# Self-Test: A Nanobody Against an Arrestin-like Domain

Target, the arrestin-like N-terminal domain-containing protein from Mucoraceae: MKITSPTNDQSVRAGEKILIKYVMQPLVFKGTSNGYAKSLKINFHKRTGDQKQGFLENIYPSCPVTAQNDKYKAHSYYWTVPEGTAPGSYAFDFVEVVQLRRQQMTVEETVKVNVVD

Starting nanobody, numbered sequentially along the chain: DVQLVESGGGLVQPGGSLRLSCAASGRTISTYSMGWFRQAPGKEREFVVAIPGGGPALDAVSLEGRFTISRDNAKNTVYLQINSLRPEDTAVYYCASLQRGKGYISKTSDYYNYWGQGTLVTVSS

Predicted structure:
């Protein structure tokens, strides 16, 4: 998976409708596909410095994935920053469950944003 | 109390290969998720490859297929193999350890608890 929006350190405002965009890609090891994305969840939460400060909202508890013939299919969703969101450092967690040959694995990637006035 | 020491960096030509080592001390790394990150001058730290704790090299997730990671539990050491080197691979390469290891990796540097000092890789034209 490759996250294309939001971008790291992007500024957003409470009440702003933002684009969430990602591209699903097959997992590759030494030129051969090793697995596929089984599920994707996207969470939004407040941060303090480099630490995760808890869970504010689960935006998409089950995001669409296309793991077979669509190597580079883009997925786009609009999401509105809650009106009451205080200014500060926040993050989107993209939590991907990957199906491997013998087990499942969780792969997390976080995109930092700043909520501004 | 975990210490990570990278080695094996240096000057290489484009198209070459390089193997970096990350020797760990203080704790056994076999159950930790281990990752490699890199930082080019003026750029943010970028994910290269990670291997989940207790998992084989086949369970690794990499930026590109030319990056491979392996773990030698007897030597308490993690290796990064970089093939088909390009000038854009010029960076300081960091080894990192993630407390939450089993069945989990992160592509985000913020969640890694222990870091080495880095080893410089220069790919000259």
């Amino acid at each position: 998976m490759k996250i294309t929006s939001p971008t790291n350190d992007q500024s957003v405002r409470a009440g702003e409708k933002i684009l969430i965009k990602y591209v699903m890609q097959p997992l590759v090891f030494k030129g051969t596909s090793n697995g596929y994305a089984k599920s994707l969840k996207i969470n939004f939460h407040k941060r303090t410095g480099d630490q995760k400060q808890g869970f504010l909202e689960n935006i998409y508890p089950s995001c669409p994935v296309t793991a077979q013939n669509d190597k580079y299919k883009a997925h786009s969703y609009y999401w509105t920053v809650p009106e009451g969101t205080a200014p500060g450092s926040y993050a989107f967690d993209f939590v991907e469950v990957v199906q491997l040959r013998r087990q499942q694995m969780t792969v997390e990637e976080t995109v930092k944003v700043n909520v501004v006035d | 109390d975990v210490q990570l020491v990278e080695s094996g960096g240096g000057l290489v030509q484009p198209g070459g290969s390089l193997r970096l080592s990350c020797a760990a001390s203080g704790r056994t790394i076999s159950t930790y998720s281990m990752g490699w990150f890199r930082q080019a001058p003026g750029k943010e730290r970028e994910f290269v490859v990670a291997i989940p704790g207790g998992g084989p090299a086949l369970d690794a997730v990499s930026l590109e297929g030319r990056f491979t990671i392996s773990r030698d539990n007897a030597k308490n050491t993690v290796y990064l193999q970089i093939n088909s080197l390009r000038p854009e691979d010029t960076a300081v390469y960091y080894c990192a350890s993630l407390q939450r290891g089993k069945g989990y990796i992160s592509k985000t540097s913020d969640y890694y608890n222990y870091w080495g000092q880095g080893t410089l890789v220069t790919v000259s034209s």

Every structure and binding outcome below is a computed estimate, not a measurement, and would need experiments to confirm it.

## Step 1: P56→T + D59→T + Y104→F + K107→F

In CDR2, P56 has no steady target contact, while D59 packs against the target's L100 and hydrogen-bonds to its Q103. In CDR3, Y104 packs on the target's T106 and E108 and hydrogen-bonds to E108; K107 lies along V107 and E109, and its backbone pairs with that of E108. Is the variant carrying all four mutations worse at binding the target than the incumbent, here the starting design?

Prediction: Yes, much worse, so the starting design remains the incumbent. The model finds no placement it trusts, so the new contacts are unknown. Replacing K107 removes a positive charge near the target's acidic E109, which may contribute, but the four mutations cannot be separated.

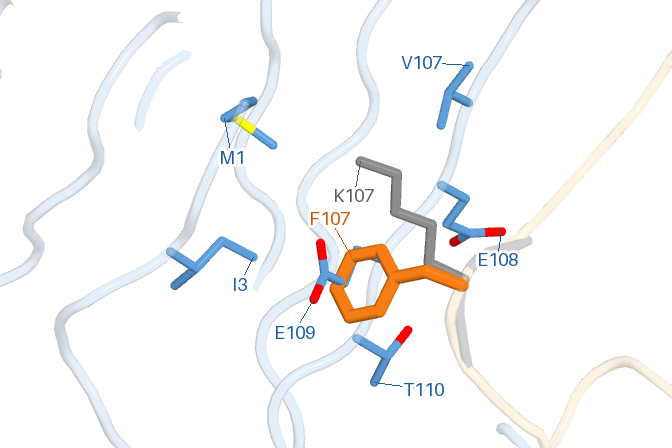
Close-up of K107→F laid onto the earlier design's pose, with the old side chain gray, the new one orange and target residues including V107, E108 and E109 blue. In every panel, a dashed line is a polar contact in that particular model; some don't hold up in repeat predictions, and the text doesn't count them.

## Step 2: L58→N + S106→A + T108→E + D110→E

L58, in CDR2, makes only slight contact with the target's F29 and N34. The other three sit in CDR3: the side chain of S106 hydrogen-bonds to the backbone of E108, that of T108 does the same with T110 while packing on it, and D110 forms a salt bridge with R47 but lies near the like-charged D50. Is binding to the target worse or better with this set?

Prediction: Worse, by a wide margin, and the incumbent stays. Again no reliable pose emerges. One plausible factor is that T108→E adds a negative charge close to the target's E108 and E109, though the blame could lie with any of the four or with their combination.

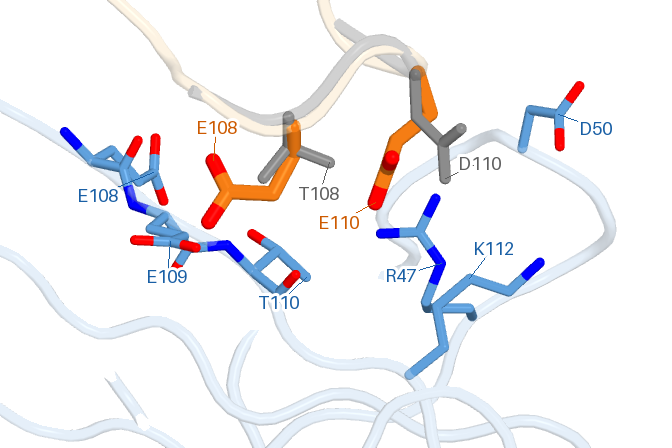
Close-up of T108→E and D110→E laid onto the earlier design's pose, with the target's R47, D50, E108, E109, T110 and K112.

## Step 3: Y104→P

This mutation stands alone. Y104, in CDR3, packs on the target's T106 and E108 and hydrogen-bonds to E108. Is Y104→P tolerated without loss of affinity?

Prediction: No, much of the affinity is lost, and the incumbent is unchanged. The model cannot settle on a pose. Proline has neither the aromatic ring nor the hydroxyl of tyrosine, so both the packing and the hydrogen bond probably suffer.

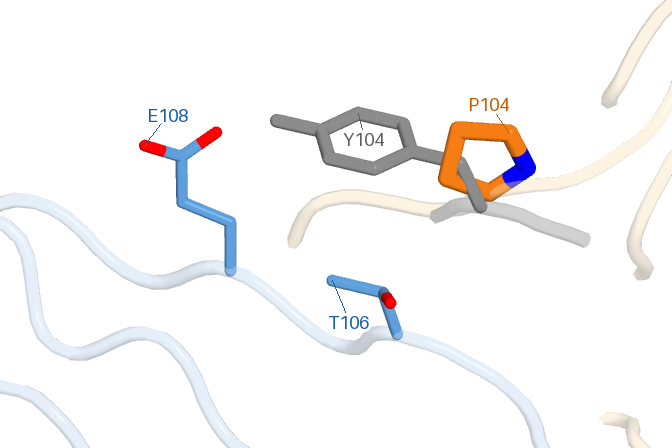
Close-up of Y104→P laid onto the earlier design's pose, with the target's T106 and E108.

## Step 4: P52→S + D110→E

P52, in CDR2, packs on the target's M105. D110, in CDR3, pairs with R47 while sitting near D50, another acid. What is the verdict on the two mutations together?

Prediction: Beneficial; this variant becomes the incumbent. S52 now only grazes M105, while E110 keeps its salt bridge to R47 and is no longer close to D50. Nearby, P56 gains packing on L100, Q103 and M105, whereas D59 loses its contacts with L100 and Q103, and Y104 its hydrogen bond to E108. Relief from the repulsion at D50 may help, but the pair was not split, so neither mutation earns sole credit.

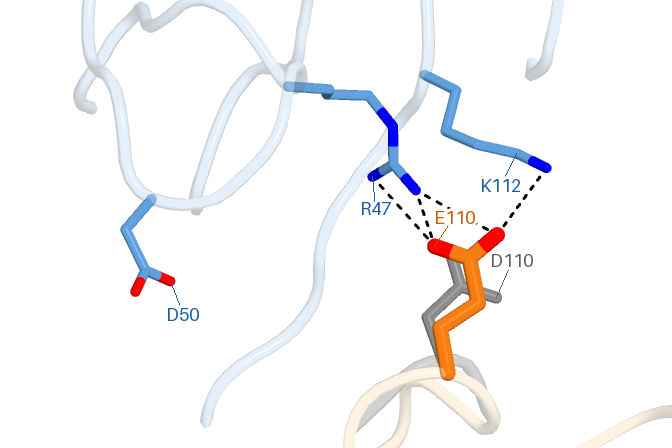
Close-up of D110→E with the target's R47, D50 and K112.

## Step 5: Y111→K

In the new incumbent, Y111 of CDR3 packs on the target's E108 and hydrogen-bonds to T110. Is the Y111→K variant worse at binding the target than the incumbent?

Prediction: No, it is better, and it takes over as the incumbent. K111 still packs on E108 but gives up the hydrogen bond to T110. The likely reason is charge: lysine is positive, and E108 is negative.

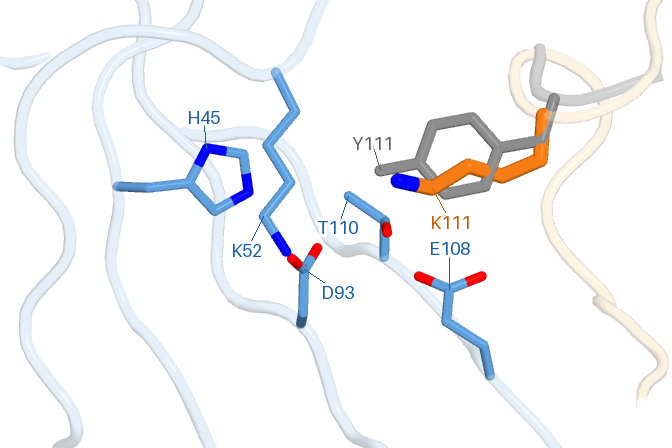
Close-up of Y111→K with the target's H45, K52, D93, E108 and T110.

## Step 6: G103→Y

G103, in CDR3, has no side chain to offer; its backbone hydrogen-bonds with the backbone of the target's T106. Is binding to the target worse or better with G103→Y?

Prediction: Neither; it is about the same, and the incumbent stays. Y103 keeps the backbone bond and adds packing on Q103 and M105, but the neighboring I105 loses its packing on V107. Gain and loss may roughly cancel.

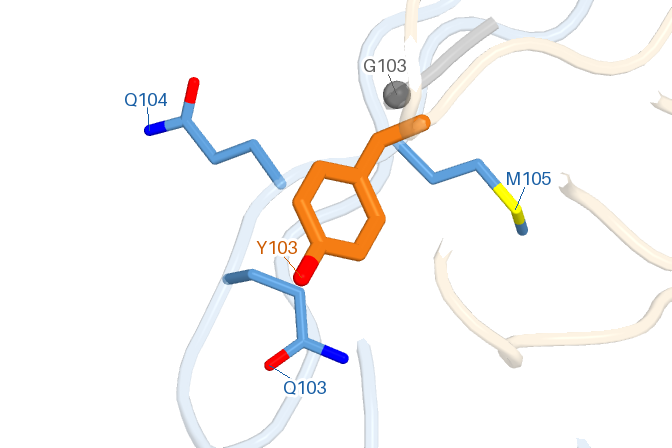
Close-up of G103→Y with the target's Q103, Q104 and M105.

## Step 7: P56→I

Since step 4, P56 in CDR2 has packed on the target's L100, Q103 and M105. Is P56→I tolerated without loss of affinity?

Prediction: Yes, tolerated with affinity about unchanged; the incumbent is kept. I56 trades L100 for F29 and still packs on Q103 and M105. S52 and L58 gain packing on M105 and F29, and the backbone of A57 bonds with that of K30, while I105 again loses V107. One greasy side chain replacing another fits a neutral result.

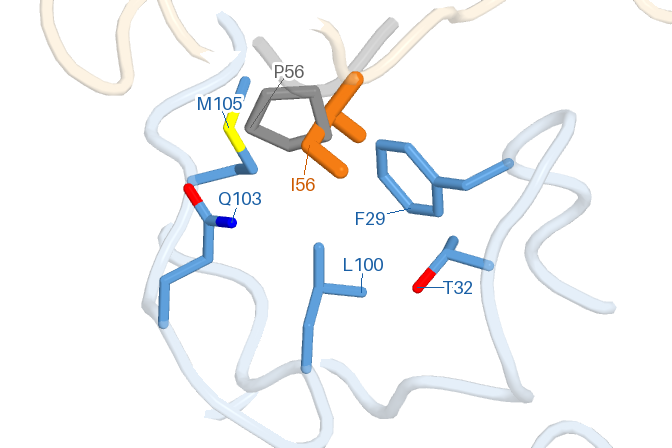
Close-up of P56→I with the target's F29, T32, L100, Q103 and M105.

## Step 8: T108→V

T108, in CDR3, hydrogen-bonds to the target's E108 and to the backbone of T110, and packs on T110. What is the verdict on T108→V?

Prediction: Strongly detrimental; the incumbent holds. V108 packs on E109 and T110 but makes neither hydrogen bond. Y104 regains its bond to E108, while S106 loses its own. Valine is close to threonine in size but lacks the hydroxyl, so the missing polar group is the likely cause.

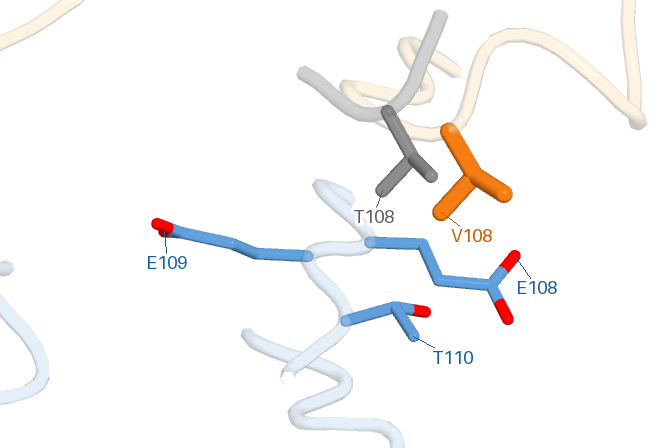
Close-up of T108→V with the target's E108, E109 and T110.

## Step 9: S52→E + G55→M + P56→L + Y104→I

Three of these mutations are in CDR2: S52 only brushes the target's M105, G55 has no steady contact, and P56 packs on L100, Q103 and M105. The fourth is in CDR3, where Y104 packs on T106 and E108. Is this variant worse at binding the target than the incumbent?

Prediction: Yes, it is worse, so the incumbent stays. E52 packs on M105, M55 lightly meets Q103, and L56 keeps L100 and M105. I104, however, barely reaches T106 and no longer packs on E108. Losing the large aromatic ring may outweigh the added CDR2 contacts, although the mutations were not tested apart.

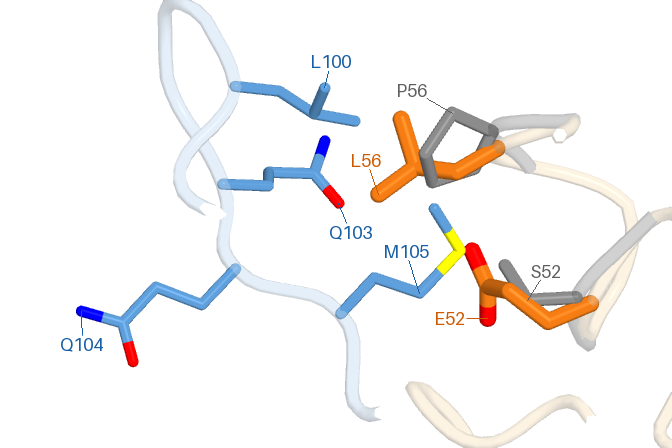
Close-up of P56→L and S52→E with the target's L100, Q103, Q104 and M105.

## Step 10: G103→R + S106→Y

Both positions are in CDR3. G103 bonds through its backbone to the target's T106, and the side chain of S106 hydrogen-bonds to E108. Is binding to the target worse or better with the pair?

Prediction: Worse, and the incumbent is retained. R103 packs on and hydrogen-bonds to Q103 while keeping the backbone bond. Y106 packs on E108 without the former hydrogen bond, and T108 also loses its bond to E108. Tyrosine may be too bulky where a small serine sat, but this pair alone cannot show which mutation does the harm.

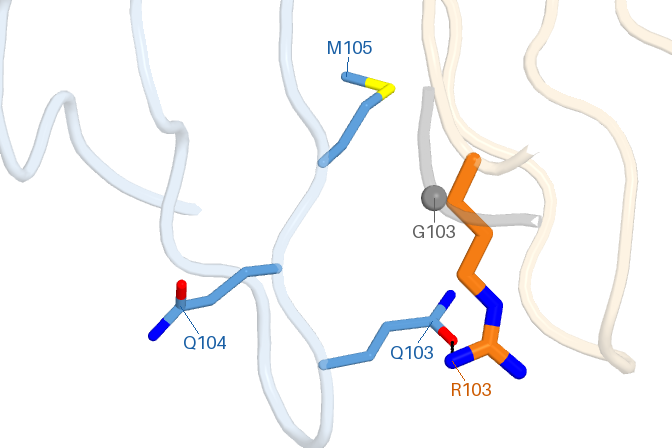
Close-up of G103→R with the target's Q103, Q104 and M105.

## Step 11: K107→R

K107, in CDR3, hydrogen-bonds through its side chain to the backbone of the target's M1, packs on V107 and E109, and pairs by backbone with E108. Is K107→R tolerated without loss of affinity?

Prediction: Yes, tolerated with affinity about unchanged; the incumbent remains. R107 keeps the packing and the backbone bond, loses M1 and gains a salt bridge with E109. The positive charge is preserved, which probably explains the even result.

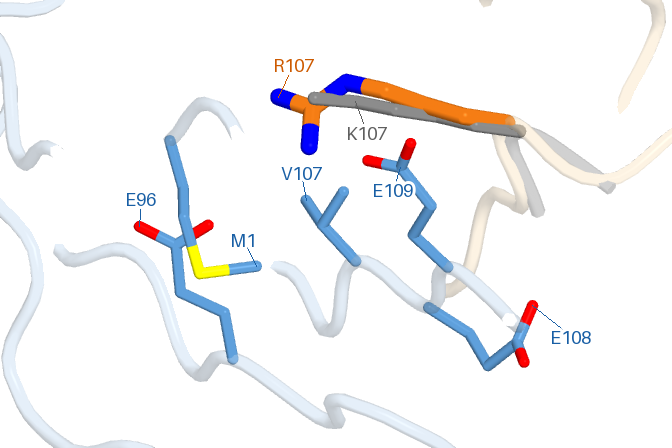
Close-up of K107→R with the target's M1, E96, V107, E108 and E109.

## Step 12: G103→Y + S109→D

G103 makes its backbone bond to the target's T106, and S109, also in CDR3, has no steady target contact. What is the verdict on the pair?

Prediction: Neutral; the incumbent is unchanged. Y103 packs on Q103 and keeps the backbone bond, while D109 is as free of contacts as S109 was. A position that touches nothing can plausibly change at little cost.

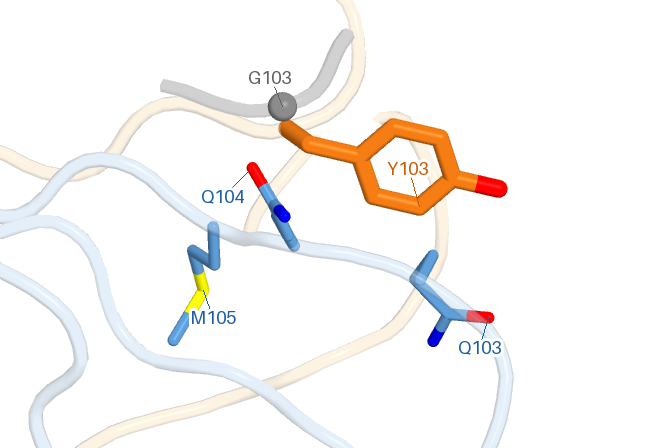
Close-up of G103→Y with the target's Q103, Q104 and M105.

## Step 13: G103→R

Here arginine is tried at position 103 without the S106→Y mutation of step 10. G103 again contributes its backbone bond to the target's T106. Is the G103→R variant worse at binding the target than the incumbent?

Prediction: No, it is about equivalent, and the incumbent stays. R103 hydrogen-bonds to Q103 and keeps the backbone bond. Y104 gains a hydrogen bond to E108 as S106 and T108 lose theirs. Since arginine alone is neutral, the loss in step 10 probably depends on S106→Y.

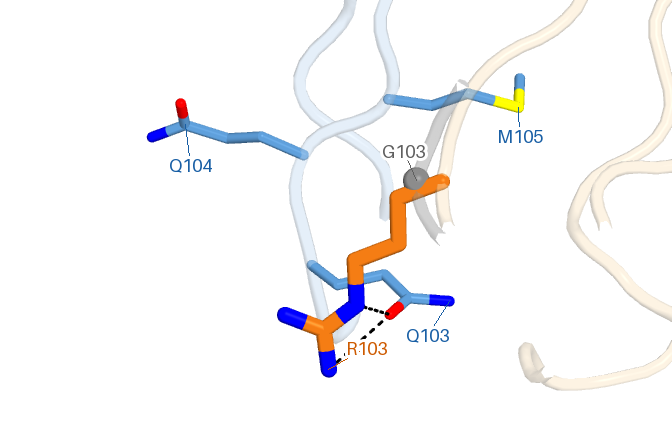
Close-up of G103→R with the target's Q103, Q104 and M105.

## Step 14: S52→A + Y104→S

S52, in CDR2, grazes the target's M105, and Y104, in CDR3, packs on T106 and E108. Is binding to the target worse or better with both mutations?

Prediction: Worse; the incumbent is kept. A52 packs on M105, but S104 reaches only T106 and loses E108. Serine is much smaller than tyrosine and has no ring, a likely source of the loss, though the two changes came together.

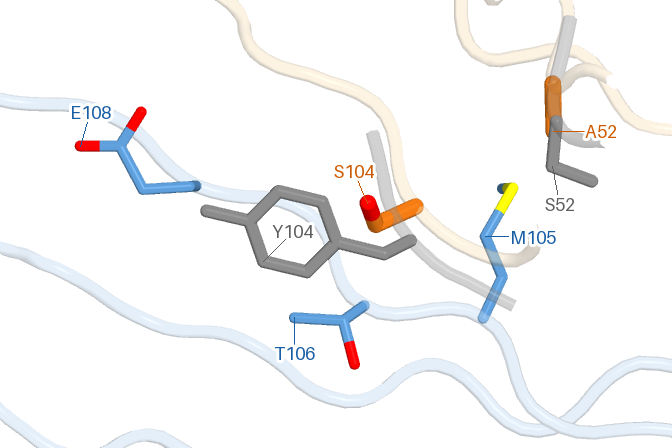
Close-up of Y104→S and S52→A with the target's M105, T106 and E108.

## Step 15: T28→S + L98→V + G103→Y + T108→S

T28 in CDR1 and L98 in CDR3 have no steady target contact. G103 bonds by backbone to the target's T106; T108 hydrogen-bonds to E108 and to the backbone of T110, and packs on T110. Is this combination tolerated without loss of affinity?

Prediction: Yes, and affinity even improves; this variant becomes the incumbent. The pose shifts. Y103 packs on Q103 and M105, and S108 keeps its contacts with T110 but not E108. E44, in the framework, gains a salt bridge with K112, while I105, S106 and K107 each lose a contact. Serine retains the hydroxyl that valine lacked in step 8. G103→Y alone was neutral, so the gain needs something more, and the contacts do not say what.

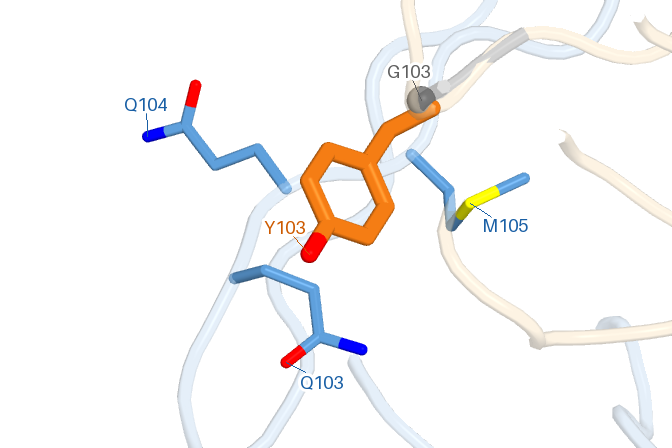
Close-up of G103→Y with the target's Q103, Q104 and M105.

## The final design

The incumbent from step 15 is the overall best, predicted to bind far better than the start. It carries T28→S, P52→S, L98→V, G103→Y, T108→S, D110→E and Y111→K.

Final nanobody: DVQLVESGGGLVQPGGSLRLSCAASGRSISTYSMGWFRQAPGKEREFVVAISGGGPALDAVSLEGRFTISRDNAKNTVYLQINSLRPEDTAVYYCASVQRGKYYISKSSEKYNYWGQGTLVTVSS

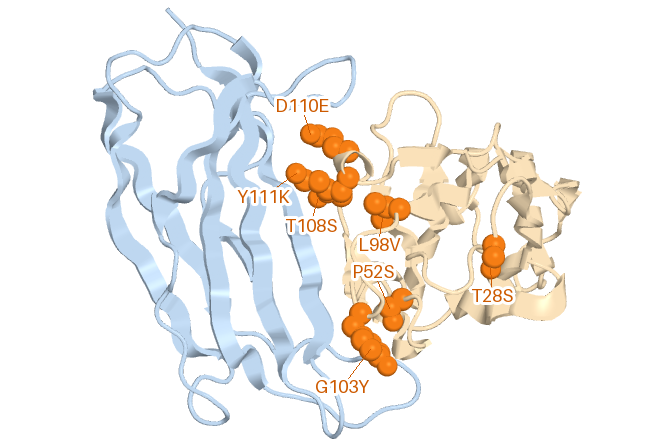
The whole final complex, with the target pale blue, the binder pale orange and the side chains that differ from the start as orange spheres.

## What this target wants from a binder

The predictions favor a CDR3 that lies along the target's strand from M105 to T110. Backbone bonds from positions 103, 105 and 107 hold it there, with I105 also packing on M105.

Side chains then follow the local chemistry. Position 104 favors tyrosine: proline alone is very costly, and the variants with phenylalanine, isoleucine or serine all do worse, though in combinations. Position 108 favors a small hydroxyl residue, since valine alone is very costly. Position 106 seems to favor serine; its replacements were tested only in company.

Charge matters at the edges. Lysine at 111 suits the acidic D93 and E108, and lysine or arginine at 107 suits E109. An acid at 110 pairs with R47; glutamate there appears in both a better and a much worse combination, so its own effect is unsettled. Position 103 is permissive, accepting glycine, tyrosine or arginine.

In CDR2, position 56 accepts proline or isoleucine against F29, L100 and M105, while D59 pairs with K30 in the final model. The evidence at position 52 is mixed, and serine is simply what the best design carries.

What to avoid, on these predictions, is losing the ring at 104 or the hydroxyl at 108. Bulk at 106 and added negative charge near E108 and E109 look risky too, but neither was isolated.